Designing a minibinder for a DUF3987 domain-containing protein

The target is a DUF3987 domain-containing protein from Microbacteriaceae, or possibly one domain of it.

Target sequence: MGAQLVGKAFLFAAENELKANELRLLIWMSLKAMDQDKPPRYFAAREESAYGLGRLVPDEPQPFDANAAEATLDREAAFQRVKIATQGLVKSGAIERTRRGQAGNRAEYVLRFGKVA

The site is largely helical. It includes a nonpolar stretch around F10 and L11, a loop from N16 to K19, and a helix bearing R24, I27 and W28, with Y51 and G52 nearby. The binder is a helical protein of 70 residues.

Starting binder sequence: MEELKKLMDEFFDIIEKEGMDVQVVVKVMADYIKNGDPSAKKKVKELEKKDPKNAKAYRAFKKFYPELIQ

The starting design is the first incumbent, meaning the best design so far, and each new design is made from the incumbent and compared with it. All structures and outcomes here are computed predictions, unverified by measurement. Edits always refer to binder residues.

If F11->Y + V22->I + I33->P were made, would binding suffer? Yes, it is predicted to suffer badly. In helix 2, binder I33 lies against target G7, F10 and L11, whereas proline keeps no steady contact and may distort the helix. Binder Y11 still meets target F10, and I22 still meets target A20. Proline is a natural suspect, but the edits cannot be separated.

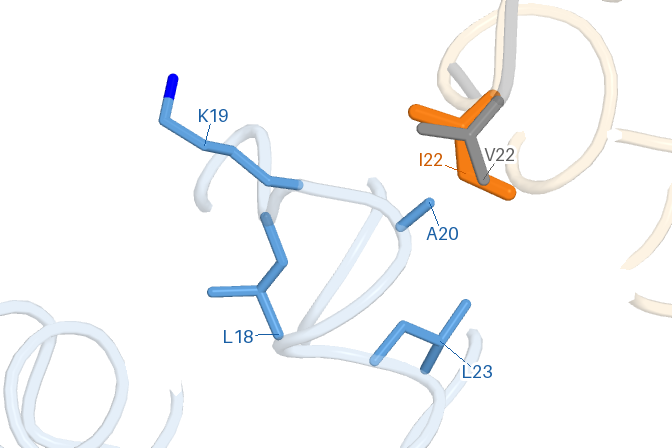
V22->I beside target L18, K19, A20 and L23, with the old side chain gray, the new one orange and target residues blue. Throughout, dashed lines are the polar contacts of just the one model drawn; only those that persist from model to model count as bonds in the text.

Is V26->A + A30->D + I33->E an upgrade over the incumbent? No, it is a large predicted downgrade. Of these helix 2 residues, A26 keeps target A14 but loses A13, while D30 and E33 both sit against target L11. Position 33 gives up target G7 and F10, and binder Y65 loses target V6 and G7. Carboxylates are costly to strip of water, so they probably suit this nonpolar surface poorly.

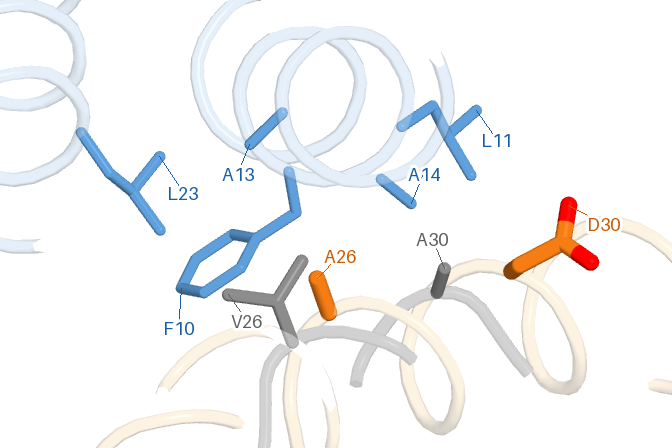
V26->A and A30->D with target F10, L11, A13, A14 and L23.

Is Q23->N + V24->L + D51->N worse at binding than the incumbent? Yes, it is predicted to be worse. Binder Q23, in helix 2, hydrogen-bonds to the backbone of target A13 and L18. The shorter asparagine makes neither bond here, though it still touches target E17. Binder positions 24 and 51 have no steady target contact before or after, so the lost bonds are the visible change, though not a proven cause.

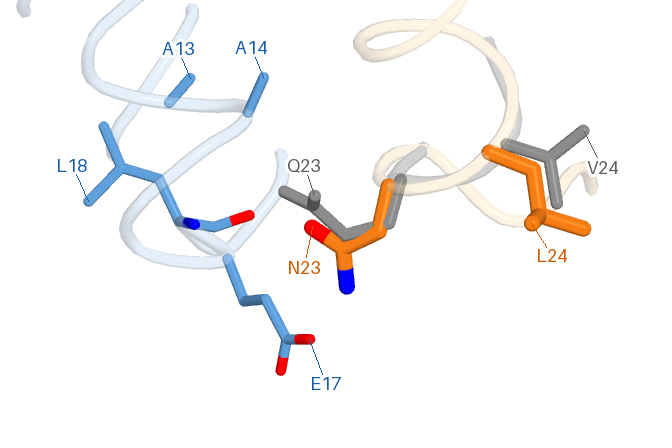
Q23->N and V24->L with target A13, A14, E17 and L18.

Would the binder bind better or worse after Q23->N + V26->A + Y65->W? Better, the prediction says, and this design becomes the incumbent. This time binder N23 hydrogen-bonds to the backbone of target L18, and A26 touches only target A13. In helix 4, W65 covers target G7 but no longer V6. Binder K27 gains a hydrogen bond to the backbone of target A14, and V22 gains target K19 and L23, although I33 loses target G7 and L11 and F64 loses target F10.

Smaller side chains may let helix 2 settle closer to the target loop. Yet Q23->N and V26->A have each appeared in a losing design, so their value may depend on context, and no single edit earns the credit.

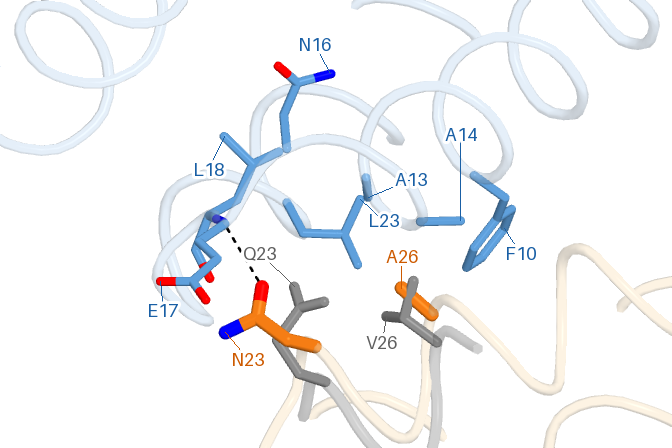
Q23->N and V26->A with target F10, A13, A14, N16, E17, L18 and L23.

What does L4->Y + K5->L do to binding? It is predicted to reduce it sharply. In helix 1, binder K5 lies along target W28, Y51 and G52 and hydrogen-bonds to the Y51 backbone. Leucine keeps the aromatic contacts, but loses G52 and has no side-chain donor for the bond. Binder position 4 trades target M1 for L31. Lysine may fit because it offers both a long nonpolar stem and a polar tip.

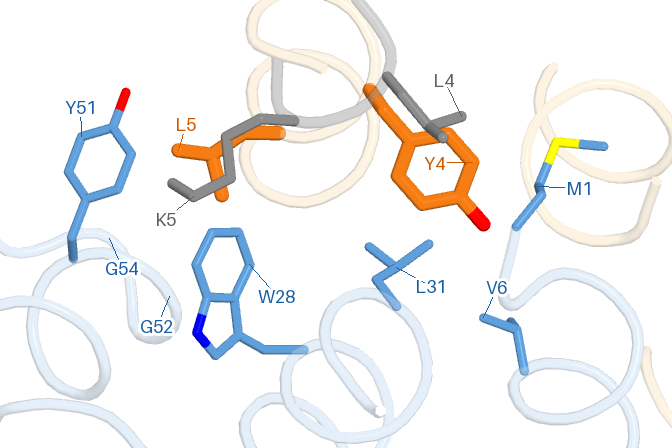
K5->L and L4->Y with target M1, V6, W28, L31, Y51, G52 and G54.

Would binding suffer with M8->I + V22->I? Yes, severely, according to the prediction. Binder M8, in helix 1, reaches target I27 and W28, while the shorter, branched isoleucine reaches only I27. Binder I22 keeps the same partners as valine, but the hydrogen bonds from binder N23 and K27 vanish, and I33 shifts from target F10 to G7 and L11. Poorer reach at position 8 and a nudged helix 2 could both contribute.

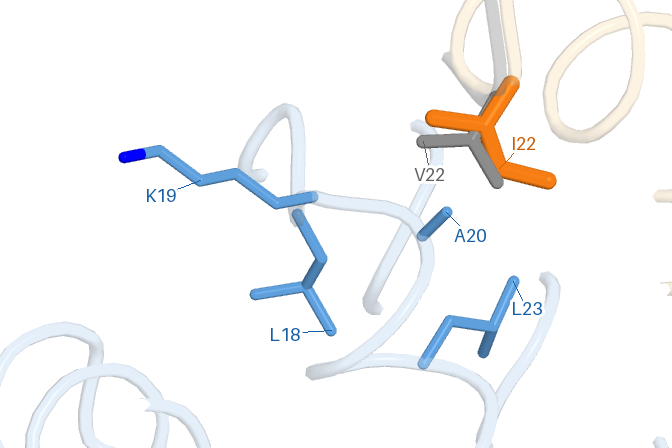
V22->I with target L18, K19, A20 and L23.

Is K5->L + N35->I + D51->N an upgrade for binding? No, it is predicted to be a steep downgrade. Binder L5 again lacks the contact with target G52 and the bond to Y51, while binder M8 loses target W28 and V22 loses target K19. Binder positions 35 and 51 make no steady target contact in either form. That points toward the missing lysine, although the other edits could act through the binder's fold.

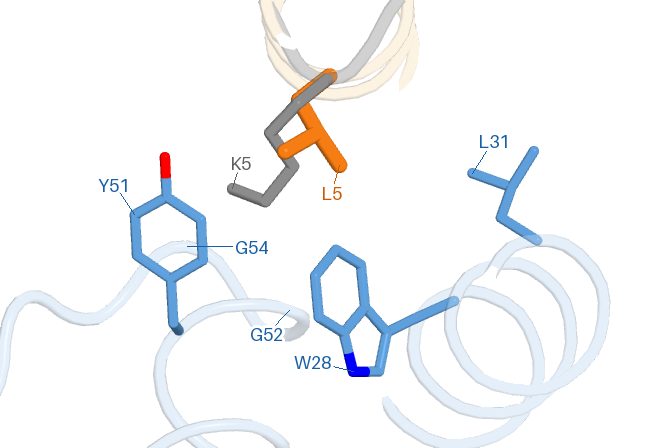
K5->L with target W28, L31, Y51, G52 and G54.

Is the K5->M + M8->A variant a worse binder than the incumbent? Yes, it is predicted to be far worse. Binder M5 retains only target W28, and A8 has no steady hold on the target. Methionine has roughly lysine's reach without its amine, and alanine probably leaves a gap over target I27 and W28.

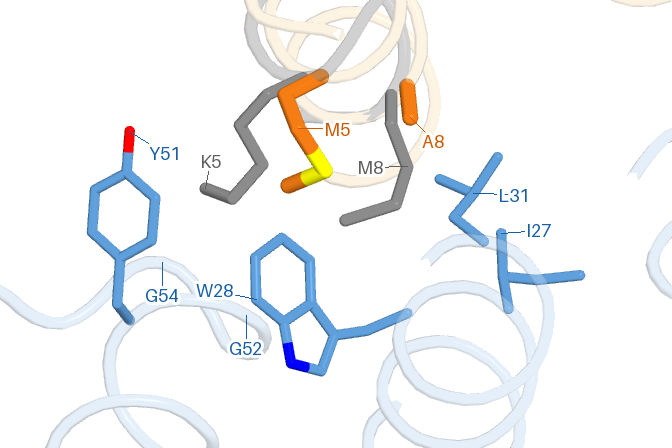
K5->M and M8->A with target I27, W28, L31, Y51, G52 and G54.

Would binding be better or worse after K5->L + M8->I + V22->I? Much worse, by prediction. Binder L5 touches only target W28, and I8 merely grazes target I27 and L31. Binder I22 keeps its neighbours, but the N23 and K27 hydrogen bonds disappear again. Both helix 1 and helix 2 appear less well anchored.

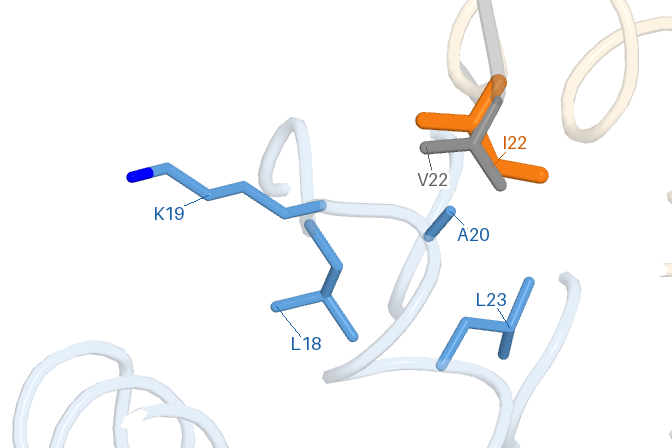
V22->I with target L18, K19, A20 and L23.

What is the consequence of K5->L + M8->I + M29->S? Predicted binding is reduced. Binder L5 cannot make the bond to target Y51, I8 exchanges target W28 for L31, and binder D13 loses its salt bridge to target R24. In helix 2, S29 still touches target F10, as methionine does. Binder F64 moves from target V6 to F10, and W65 picks up V6. This repacking might explain why the drop is milder than in the other designs that replace K5.

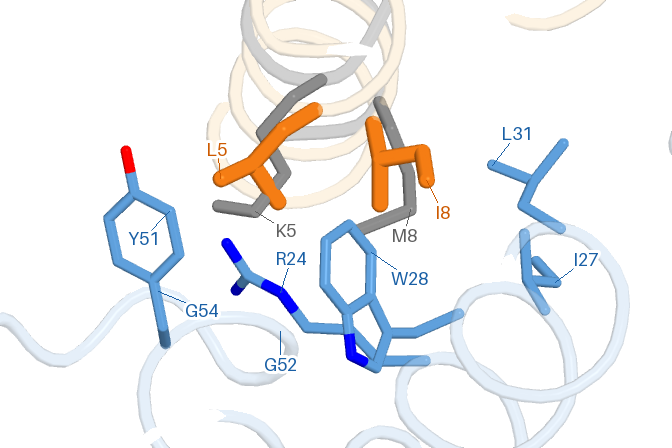
K5->L and M8->I with target R24, I27, W28, L31, Y51, G52 and G54.

If V24->L + K34->R were made, would binding suffer? No, it is predicted to improve, and this design becomes the incumbent. Binder L24 has no steady target contact, just like valine, and R34 rests on target L11, just like lysine. The contacts do not explain the gain. Leucine favors a helix more than valine does, and arginine offers a broader surface, but either explanation is conjecture, and V24->L has also appeared in a losing design.

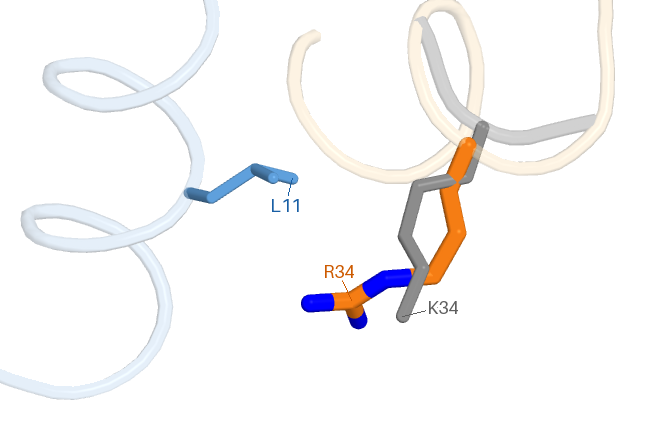
K34->R beside target L11.

Is E16->A + A26->F an upgrade over the incumbent? No, it is a predicted downgrade. In helix 1, binder E16 only brushes target R24, and alanine makes no steady contact. Binder F26 extends beyond target A13 to A14 and L23, but N23 loses its hydrogen bond and K27 loses both its bond and its contact with target A14. The ring may prop helix 2 away from the target backbone, which would show how extra contact can come at a price.

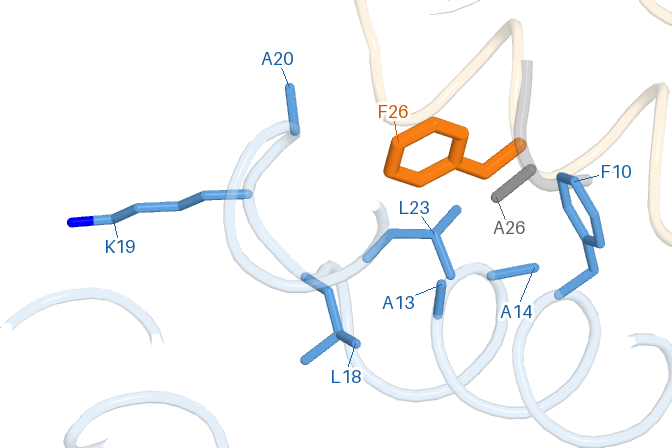
A26->F with target F10, A13, A14, L18, K19, A20 and L23.

Does F11->Y + K27->W bind worse than the incumbent? Yes, it is expected to bind far worse. Binder K27 lies against target A14 and hydrogen-bonds to its backbone, whereas tryptophan makes only glancing contact. Binder Y11, in helix 1, still meets target F10, but brings a hydroxyl into nonpolar surroundings. Either change could be costly, and both designs carrying Y11 fare poorly.

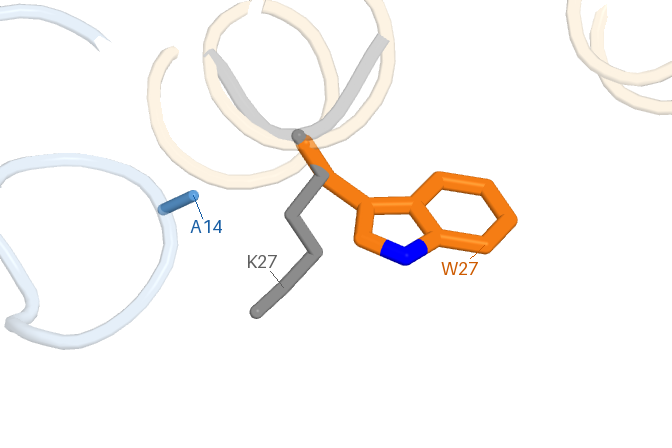
K27->W beside target A14.

Would the binder do better or worse with L4->N + V22->I + W65->R? Far worse, in the prediction. Binder N4 loses target M1 and R65 loses target G7, while binder L68 comes away from target M1, A3 and V6. Binder I22 adds target L23, and I33 and F64 also gain contacts, evidently without compensating. The polar replacements probably loosen the binder's hold on the start of the target chain.

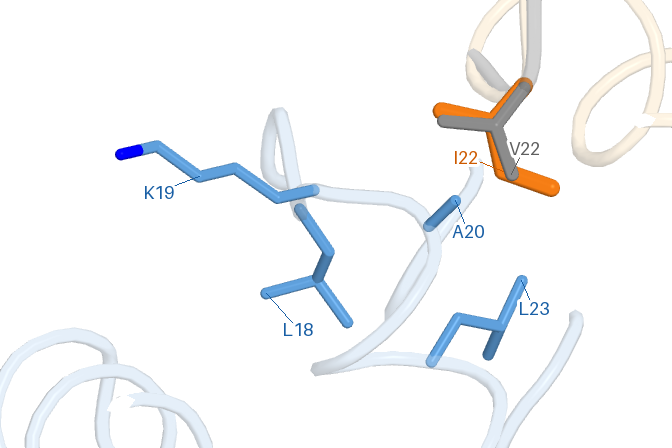
V22->I with target L18, K19, A20 and L23.

What does V22->R + L68->D mean for binding? It means a large predicted reduction. The modelled complex has no reliable arrangement, so new contacts cannot be read. In the incumbent, binder V22 sits on target A20, and L68, in helix 4, sits on target M1, A3 and V6. Placing charges at both nonpolar spots plausibly undermines the fit.

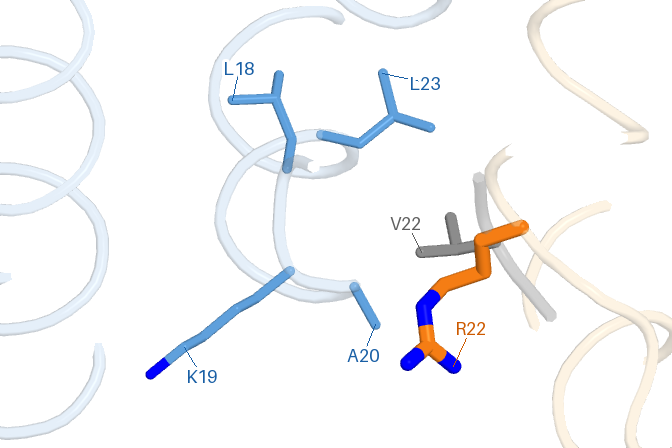
V22->R with target L18, K19, A20 and L23.

Would binding suffer after V22->E + A30->Q + W65->T? Yes, heavily, the prediction suggests. Binder E22 adds contact with target K19 but forms no salt bridge, Q30 extends from target L11 to A14, and the small T65 loses target G7. The hydrogen bonds from binder N23 and K27 go too, as does the contact of binder F12 with target I27. Larger polar residues may unseat helix 2, while threonine probably leaves too little cover at position 65.

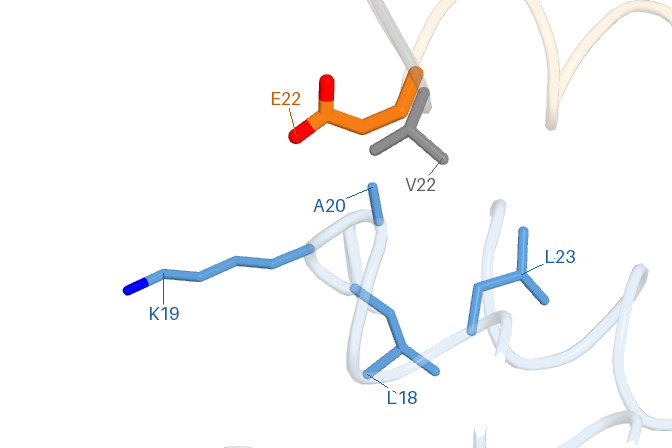
V22->E with target L18, K19, A20 and L23.

The best design overall carries Q23->N + V26->A + Y65->W together with V24->L + K34->R. It is predicted to bind better than the starting design, and its interface is modelled with confidence.

Final binder sequence: MEELKKLMDEFFDIIEKEGMDVNLVAKVMADYIRNGDPSAKKKVKELEKKDPKNAKAYRAFKKFWPELIQ

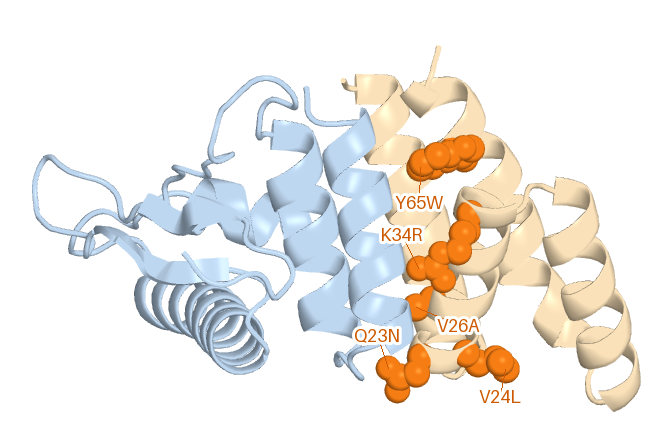
The whole final complex, with the target pale blue, the binder pale orange and side chains that differ from the start as orange spheres.

The predictions favor a nonpolar interface held in place by well-positioned polar groups, though every design changes several residues, so preferences at single positions remain inferences. In binder helix 1, they favor lysine at 5 for target W28 and the Y51 backbone, and flexible methionine at 8 for target I27 and W28. Binder F11 meets target F10. Binder F12 covers target L23, R24 and I27, and D9 and D13 form salt bridges with target R24, although these three positions are never edited.

In helix 2, the favored combination is compact V22 against target A20, small A26 and A30 against target A13 and L11, and N23 and K27 bonding to the backbone of target L18 and A14. Binder M29 and I33 cover target F10, and R34, which arrives together with L24, lies on target L11. In helix 4, the predictions favor a large aromatic at 65 over target G7 and leucine at 68 against target M1, A3 and V6, alongside the unedited F61 and F64.

They weigh against replacing binder K5 or M8, enlarging positions 22, 26 or 27, adding a hydroxyl at 11, putting proline in helix 2, and introducing charged or polar groups at the nonpolar positions 4, 22, 30, 33 and 68.